Client: A serine sits where a loop runs into a helix on this target, an anti-sigma factor antagonist from Bacteroidota, and an antibody Fv is modelled against it.

The target sequence is: MDYSSKIDSGALILSLQGNLIGEEVGVALLKEADQAIGEGIKYCIIDINEVKYINSSGIGVLITILTKFRNQSGEVCIVNPSEHVKKLLIITKLNAIFNIESTVAEAILKLKS

The starting Fv is: VH: QVQLVQSGAEVKKPGSSVKVSCKASGGTFGKYLIHWVRQAPGQGLEWMGGILPAVGLLDYNQRFKGRVTITADESTSTAYMELSSLRSEDTAVYYCAREIDVFFLLKVLAYWGQGTLVTVSS VL: DIVMTQTPLSLSVTPGQPASISCRSSQSLLVILGKYLLHWYLQKPGQSPQLLIYFNSKRFSGVPDRFSGSGSGTDFTLKISRVEAEDVGVYYCMQSYNVPITFGQGTKLEIK

Co-folded model of the target and the binder:
């Protein structure tokens, strides 16, 4: 699992690649969230276009990031899930607690409205 | 009412494999995690892994990596756990459990099967 | 792995008296979606484990109100306000905050 991070338009953007299964990269993602929150960032966009597989530990990482931002009166948006990941989110009802958009640009508009 | 019924007790030789079944009723099978937990005689509980059948999501405890295979068959509402390369220390009662109806994969093991004793002896 | 440590490992209680069981996690459990992912189970003699308390403080269906859970962070407690004969068995705490799911070593409750 690889990722990149940047701050753009007042949001932390995390772009994930490969398998999200809650290992060392999961710890790194949580540190990125804590650092951005410490700098006053309230919004996070998690781009999962390149995520091929996710297990329940990976879902746990996403939920933890959501919790961290919402505790600061912020919000998280997931961008561009595959059809398989989208089905998982629907079956588990996680689509009801995450904002889900097709692009980063749409996510920025959603989070700032 | 959710019910989980497991296959019967088994006696196995070291080096062989065992496959335990867990048939679920009283709810939708495919959208809840089915977990496997074992208990050696006189010991505590050890989580082995789980499956979300509708999407094939799999979690394994690293301690069993390479020896445990968890599968499910939605047409029969049955989950399976297969443990290979059996050793005497694998003698235990094996339980299946389904998570509670509190979505989001929070892994609350609410409904338990009756247990399957697997004895590994020479 | 998160290690769950229970105390005491055994206790003997006169019927009608209270009992208290402590569970400590090796790292702080964060609140996830407004919930502590810390749960309590009872395994009666010869039976499968049964869920008593989930999310630290919520009683599962059919569990008597003499059972209650509390705590935060690393320290969690199960209380039985008045122990009855049917409460005999081994009590386990369980965390589902991180994979692998882990249980405490168990607390055996006996009637004096």
């Amino acid at each position: 699992m690889d990722y990149s991070s940047k701050i753009d338009s007042g949001a932390l953007i995390l772009s994930l690649q490969g398998n999200l299964i809650g290992e060392e990269v999961g710890v790194a993602l949580l540190k990125e969230a804590d650092q951005a929150i410490g700098e006053g960032i309230k919004y996070c966009i998690i781009d999962i276009n390149e995520v091929k597989y996710i297990n329940s530990s990976g879902i746990g990482v996403l939920i933890t990031i959501l919790t961290k931002f919402r505790n600061q009166s912020g919000e998280v948006c997931i961008v561009n899930p595959s059809e398989h990941v989208k089905k998982l989110l629907i079956i588990t009802k996680l689509n009801a607690i995450f904002n889900i958009e097709s692009t980063v640009a749409e996510a920025i508009l959603k989070l700032k409205s | 009412q959710v019910q989980l019924v497991q296959s019967g007790a088994e006696v196995k030789k070291p080096g062989s494999s065992v496959k335990v079944s867990c048939k679920a009723s009283g709810g939708t099978f495919g959208k809840y995690l089915i977990h496997w937990v074992r208990q050696a005689p006189g010991q505590g509980l050890e989580w082995m892994g789980g499956i979300l059948p509708a999407v094939g999501l799999l979690d394994y405890n690293q301690r069993f990596k390479g020896r445990v295979t968890i599968t499910a068959d939605e047409s029969t509402s049955t989950a399976y756990m297969e443990l290979s390369s059996l050793r005497s220390e694998d003698t235990a009662v094996y339980y299946c459990a389904r998570e509670i109806d509190v979505f989001f994969l929070l892994k609350v093991l609410a409904y338990w099967g009756q247990g399957t004793l697997v004895t590994v002896s020479s | 792995d998160i290690v769950m440590t229970q105390t005491p490992l055994s206790l003997s209680v006169t019927p009608g008296q209270p009992a208290s069981i402590s569970c400590r996690s090796s790292q702080s459990l964060l609140v996830i979606l407004g919930k502590y992912l810390l749960h309590w189970y009872l395994q009666k003699p010869g039976q499968s484990p049964q869920l008593l308390i989930y999310f630290n403080s919520k009683r599962f269906s059919g569990v008597p109100d003499r059972f209650s859970g509390s705590g935060s962070g690393t320290d969690f407690t199960l209380k039985i306000s008045r122990v009855e004969a049917e409460d005999v068995g081994v009590y386990y705490c369980m965390q589902s905050y991180n994979v692998p799911i882990t249980f405490g070593q168990g607390t055996k409750l006996e009637i004096k």

What surrounds that serine?

Consultant: It is target Ser56. I call the antibody's heavy and light chains HC and LC, and number each sequentially. HC Asp59 and HC Lys107 hydrogen-bond to the serine, while HC Leu57 and HC Leu105 rest against it. Elsewhere, HC Phe104 lies against target Lys93, Leu94 and Ile97. All structures and outcomes here are computed, so each verdict reflects how a predicted interface is rated and not a laboratory measurement.

Client: The first step combines HC Leu57Lys in CDR-H2 with HC Leu105Thr in CDR-H3. How does it fare?

Consultant: It underperforms the start in silico by a wide margin. HC Leu57 packs against target Asn55, Ser56 and Leu88, and HC Leu105 against target Ser56, Ile59 and Thr92. The variant has no reliable pose, so its contacts are unknown. Polar replacements may suit these partly nonpolar surfaces poorly, but either substitution could be responsible.

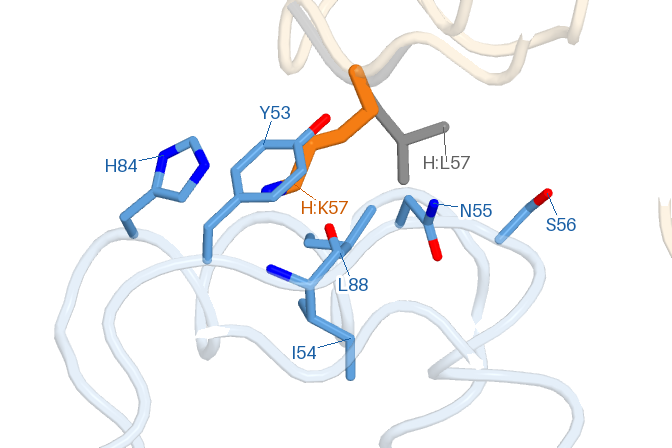
HC Leu57Lys is overlaid on the starting pose, with the old side chain gray, the new one orange, and target residues including Asn55, Ser56 and Leu88 blue. Each close-up shows one of several predicted models, with close polar atoms joined by dashes; only those that persist from model to model count as bonds in the text.

Client: What about HC Lys31Trp in CDR-H1 with LC Leu33Tyr in CDR-L1?

Consultant: The calculation strongly disfavors the pair. HC Lys31 only grazes target Ile91, whereas LC Leu33 sits against target Ile63 and Ile97. The larger rings may not fit, though without a dependable model of the complex I cannot blame either one.

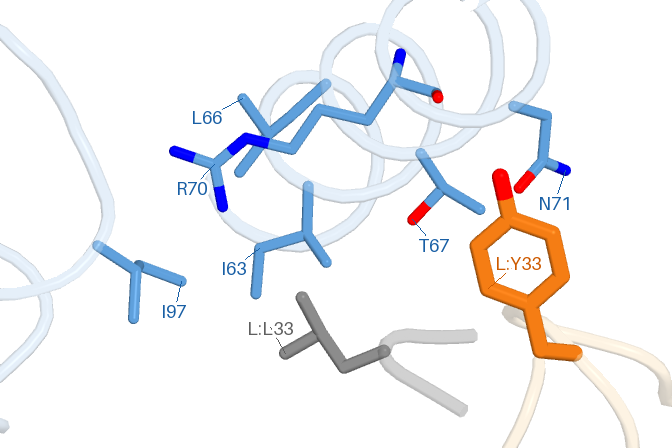
LC Leu33Tyr is overlaid on the starting pose near target Ile63, Leu66, Arg70 and Ile97.

Client: And HC Lys107Glu in CDR-H3 with LC Leu33Phe?

Consultant: This step underperforms badly in silico. Glutamate reverses the lysine's charge and cannot donate its hydrogen bond to target Ser56, while phenylalanine adds bulk beside target Ile63 and Ile97. Both are plausible costs, but the variant cannot be placed with confidence.

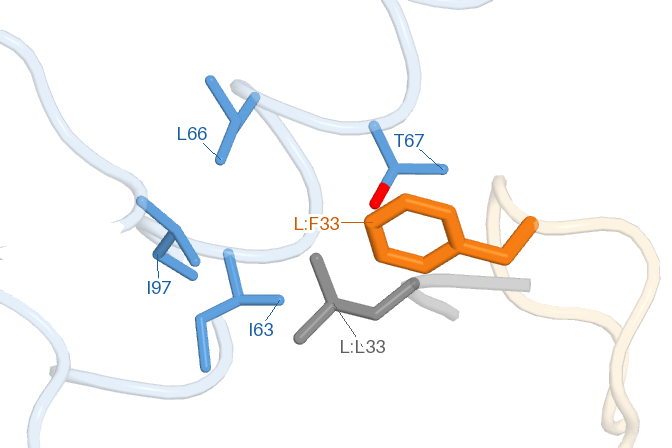
LC Leu33Phe appears on the starting pose beside target Ile63, Leu66, Thr67 and Ile97.

Client: What does HC Lys107Ser do alone?

Consultant: It is heavily disfavored by the calculation, and no trustworthy pose emerges. Serine can form hydrogen bonds, but it is probably too short to reach target Ser56 as the lysine does.

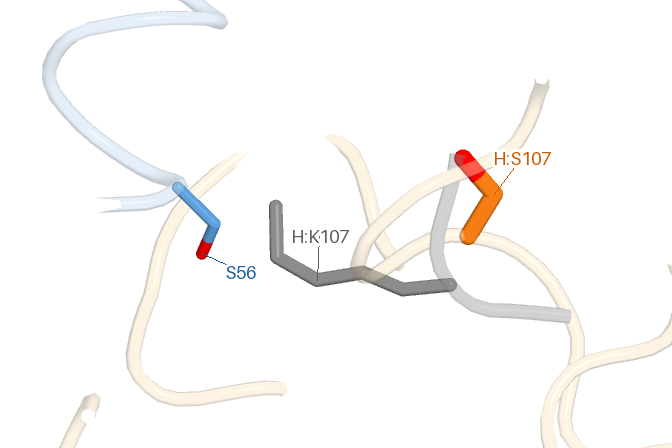
HC Lys107Ser is laid onto the starting pose with target Ser56.

Client: How does HC Asp59Asn, in CDR-H2, compare?

Consultant: It greatly underperforms the start in silico. The aspartate hydrogen-bonds to target Asn55 and to both the side chain and backbone of target Ser56. Asparagine is similar in size, yet leaves the complex uncertain. It removes the charge and turns one acceptor into a donor, which suggests that this site needs the carboxylate.

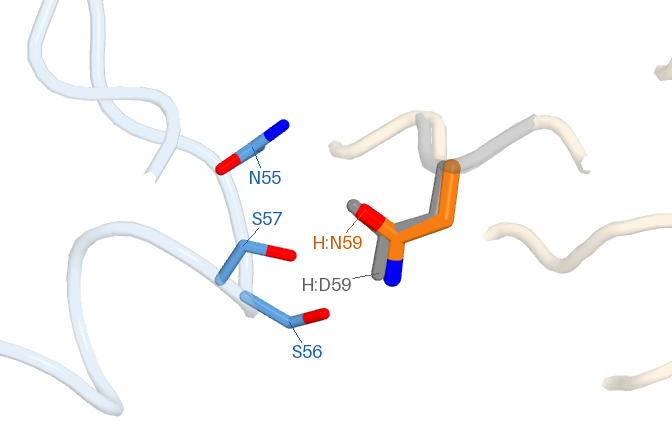
HC Asp59Asn is overlaid on the starting pose beside target Asn55, Ser56 and Ser57.

Client: Suppose HC Asp59Thr comes with LC Leu33Asn.

Consultant: The calculation disfavors that by a large margin and offers no firm pose. The carboxylate facing target Asn55 and Ser56 is gone, and the leucine against target Ile63 and Ile97 becomes polar. Their separate effects cannot be read from this step.

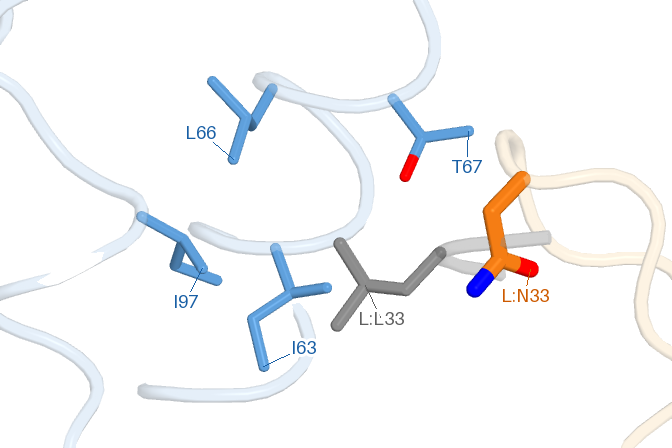
LC Leu33Asn is set on the starting pose among target Ile63, Leu66, Thr67 and Ile97.

Client: What happens with HC Lys107Thr?

Consultant: It underperforms severely in silico, with no credible placement. Like serine, threonine holds its hydroxyl close to the backbone, so it too may fall short of the lysine's bond to target Ser56.

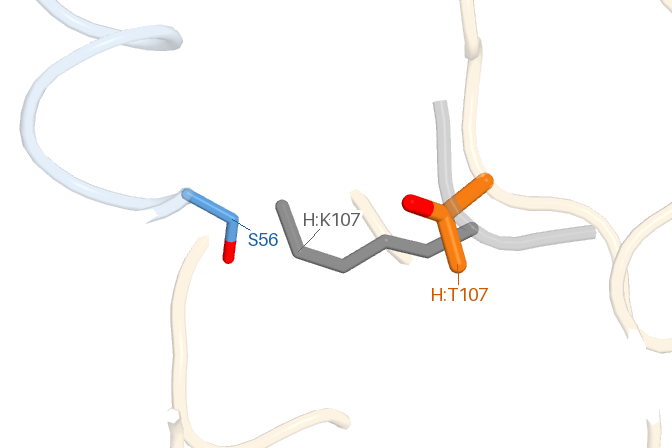
HC Lys107Thr appears on the starting pose with target Ser56.

Client: And HC Val55Trp, in CDR-H2?

Consultant: That substitution is strongly disfavored by the calculation. Valine nestles against target Lys87 and Leu88 on a helix. The new contacts cannot be trusted, but since tryptophan is also hydrophobic, its size is the likelier problem.

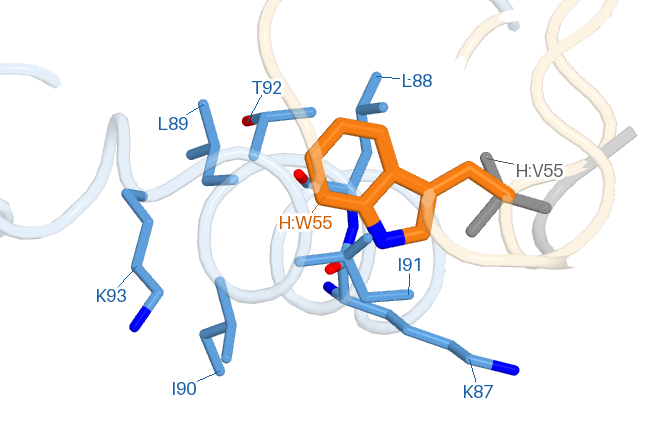
HC Val55Trp is overlaid on the starting pose near target Lys87, Leu88 and Ile91.

Client: How about HC Lys31Ile together with HC Leu57Thr?

Consultant: In silico, the pair underperforms by a long way, so the start remains the running best. HC Lys31 has only a glancing contact with target Ile91 to lose, while threonine may cover target Asn55, Ser56 and Leu88 less well than leucine. With two changes and an unresolved pose, that is only an inference.

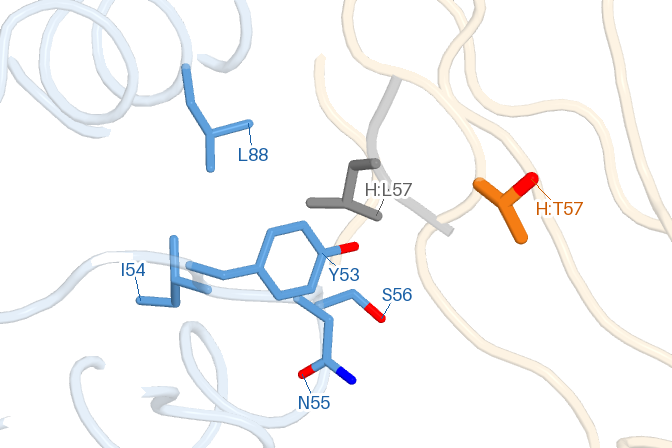
HC Leu57Thr is laid onto the starting pose beside target Asn55, Ser56 and Leu88.

Client: What comes of HC Leu57Met with HC Phe103Arg, the latter in CDR-H3?

Consultant: This pair outperforms the start in silico and becomes the running best. Methionine, flexible and nonpolar, keeps leucine's contacts with target Asn55, Ser56 and Leu88. Arginine lies along target Lys93 as phenylalanine does, presumably using its hydrocarbon stem.

Elsewhere, HC Val55 gains a backbone hydrogen bond to target His84, HC Val102 meets target Ile91, and LC Ile32 meets target Leu66. HC Asp59 loses its bond to target Asn55, and LC Leu33 its packing with target Ile63. The gain may reflect this resettling, and neither substitution can take sole credit.

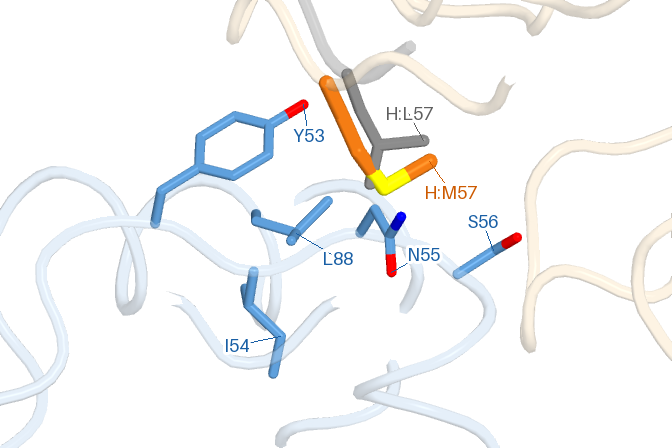
HC Leu57Met is shown with target Tyr53, Asn55, Ser56 and Leu88.

Client: With those two carried forward, what does HC Phe104Thr in CDR-H3 do?

Consultant: The calculation disfavors it sharply. The phenylalanine packs against target Lys93, Leu94 and Ile97, and its backbone hydrogen-bonds to that of target Thr92. Threonine yields no convincing complex. It could in principle keep the backbone bond, so the missing ring is the probable cost.

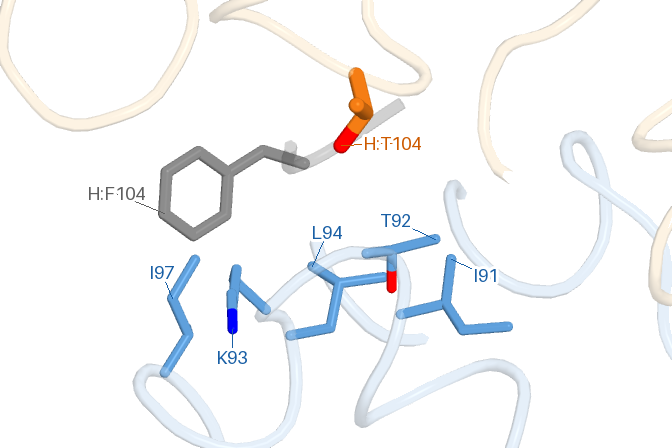
HC Phe104Thr is overlaid on the earlier pose near target Thr92, Lys93, Leu94 and Ile97.

Client: And HC Asp59Thr by itself?

Consultant: It greatly underperforms the running best in silico, and its placement is uncertain. In this background the aspartate still bonds to both the side chain and backbone of target Ser56. Neither threonine nor asparagine seems able to stand in for that carboxylate.

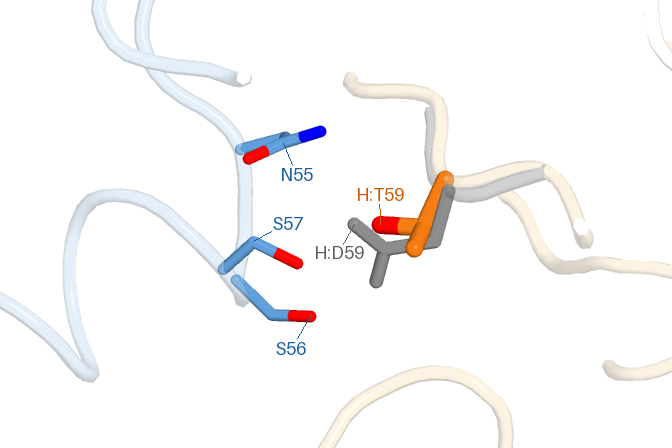
HC Asp59Thr is set on the earlier pose beside target Asn55, Ser56 and Ser57.

Client: What about LC Val99Ser, in CDR-L3?

Consultant: It is strongly disfavored by the calculation, with no reliable pose. The valine merely brushes target Ser56 and Ser57, so the contacts do not explain so large a drop.

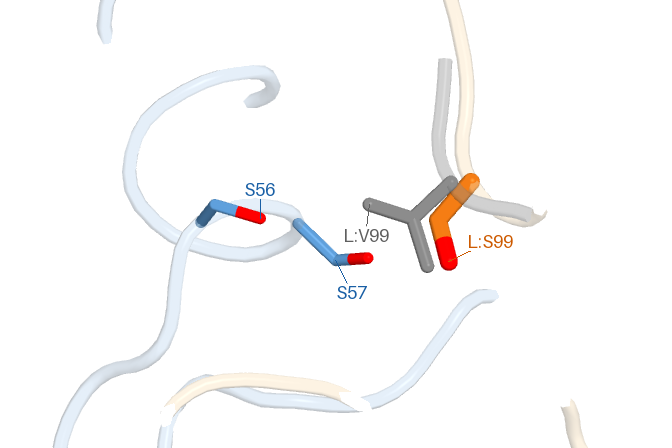
LC Val99Ser is laid onto the earlier pose with target Ser56 and Ser57.

Client: How does HC Val102His, in CDR-H3, fare?

Consultant: The calculation favors it, and it joins the running best. Valine packs against target Ile91, whereas histidine lightly touches target Ile91, Thr92 and Lys93. The backbone bond from HC Val55 to target His84 disappears. A polar ring may suit the end of this helix, but these contacts do not clearly account for the gain.

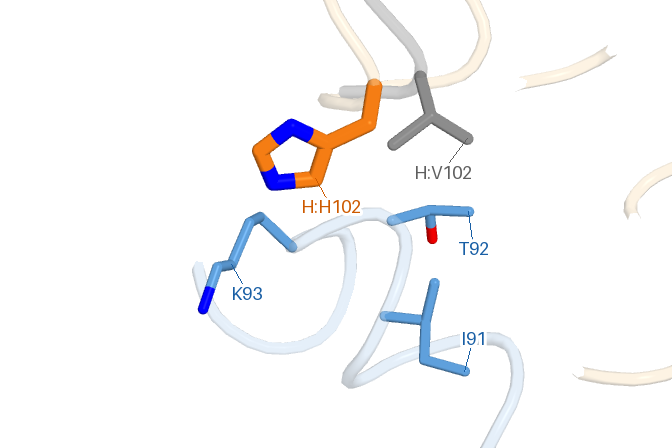
HC Val102His is shown beside target Ile91, Thr92 and Lys93.

Client: And LC Val31His, in CDR-L1?

Consultant: It outperforms the running best in silico and is kept. The valine has no consistent target contact, while histidine just reaches target Ile63. Its neighbor, LC Ile32, now packs against that same isoleucine, so the benefit may come indirectly through the position of the loop.

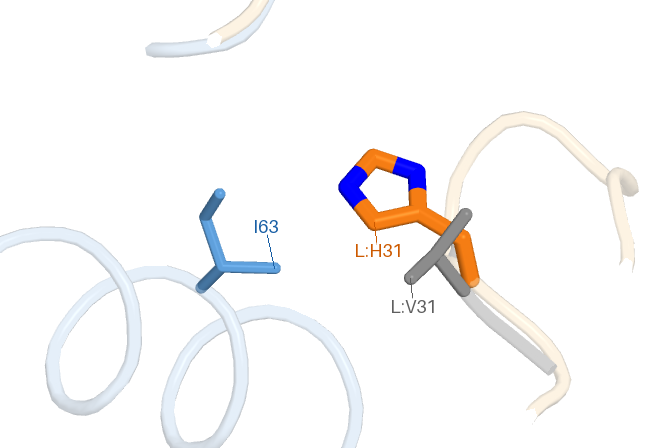
LC Val31His is shown with target Ile63.

Client: What does LC Val99Ser do in this background?

Consultant: It comes out about level in silico, so the valine stays. Serine replaces light contact with target Ser56 and Ser57 by a hydrogen bond to the latter. Target Asn55 also gains a bond from the HC Leu58 backbone, plus a bond and packing from HC Asp59. Extra hydrogen bonds need not help, perhaps because they replace bonds to water. The same substitution is costly without the two histidines, so its effect depends on the background.

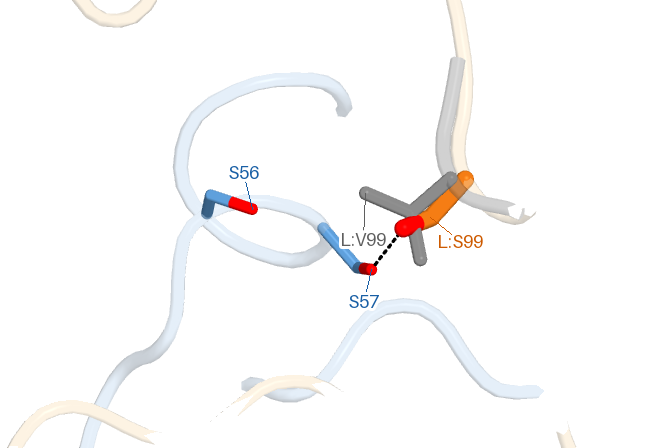
LC Val99Ser is shown beside target Ser56 and Ser57.

Client: Which design ranks highest overall?

Consultant: The one carrying HC Leu57Met, HC Val102His, HC Phe103Arg and LC Val31His. It far outperforms the start in silico and has a confidently predicted interface, though whether it really binds is unknown.

Its sequence is: VH: QVQLVQSGAEVKKPGSSVKVSCKASGGTFGKYLIHWVRQAPGQGLEWMGGILPAVGMLDYNQRFKGRVTITADESTSTAYMELSSLRSEDTAVYYCAREIDHRFLLKVLAYWGQGTLVTVSS VL: DIVMTQTPLSLSVTPGQPASISCRSSQSLLHILGKYLLHWYLQKPGQSPQLLIYFNSKRFSGVPDRFSGSGSGTDFTLKISRVEAEDVGVYYCMQSYNVPITFGQGTKLEIK

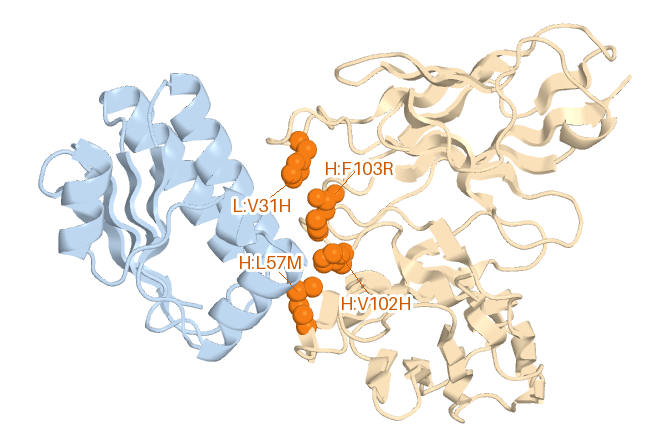
The whole final complex shows the target in pale blue and the binder in pale orange, with side chains that differ from the start as orange spheres.

Client: So what does this target want from a binder?

Consultant: The predictions favor a polar anchor with nonpolar packing around it. The anchor is the HC Asp59 carboxylate on target Ser56, flanked by methionine or leucine at HC 57 and a compact valine at HC 55 against target Lys87 and Leu88. The backbones of HC Ala54 and HC Leu58 add bonds to target Lys87 and Tyr53, respectively.

The ring of HC Phe104 covers target Lys93, Leu94 and Ile97, with HC Leu105 against target Ile59, Thr92 and Leu94, and HC Arg103 along target Lys93. LC Ile32 covers target Ile63, Leu66 and Thr67, and LC Leu33 meets target Ile97. Aliphatic side chains appear to suit HC 105 and LC 33, though both change only in paired substitutions. At the rim, histidine is favored over valine at HC 102 and LC 31.

The predictions argue against neutralizing HC Asp59, shrinking HC Phe104 or putting a bulky ring at HC 55. They also disfavor shortening HC Lys107 in the starting design, although its bond to target Ser56 is not among the final design's main contacts. At LC 99, valine is the safer choice, since serine at best breaks even.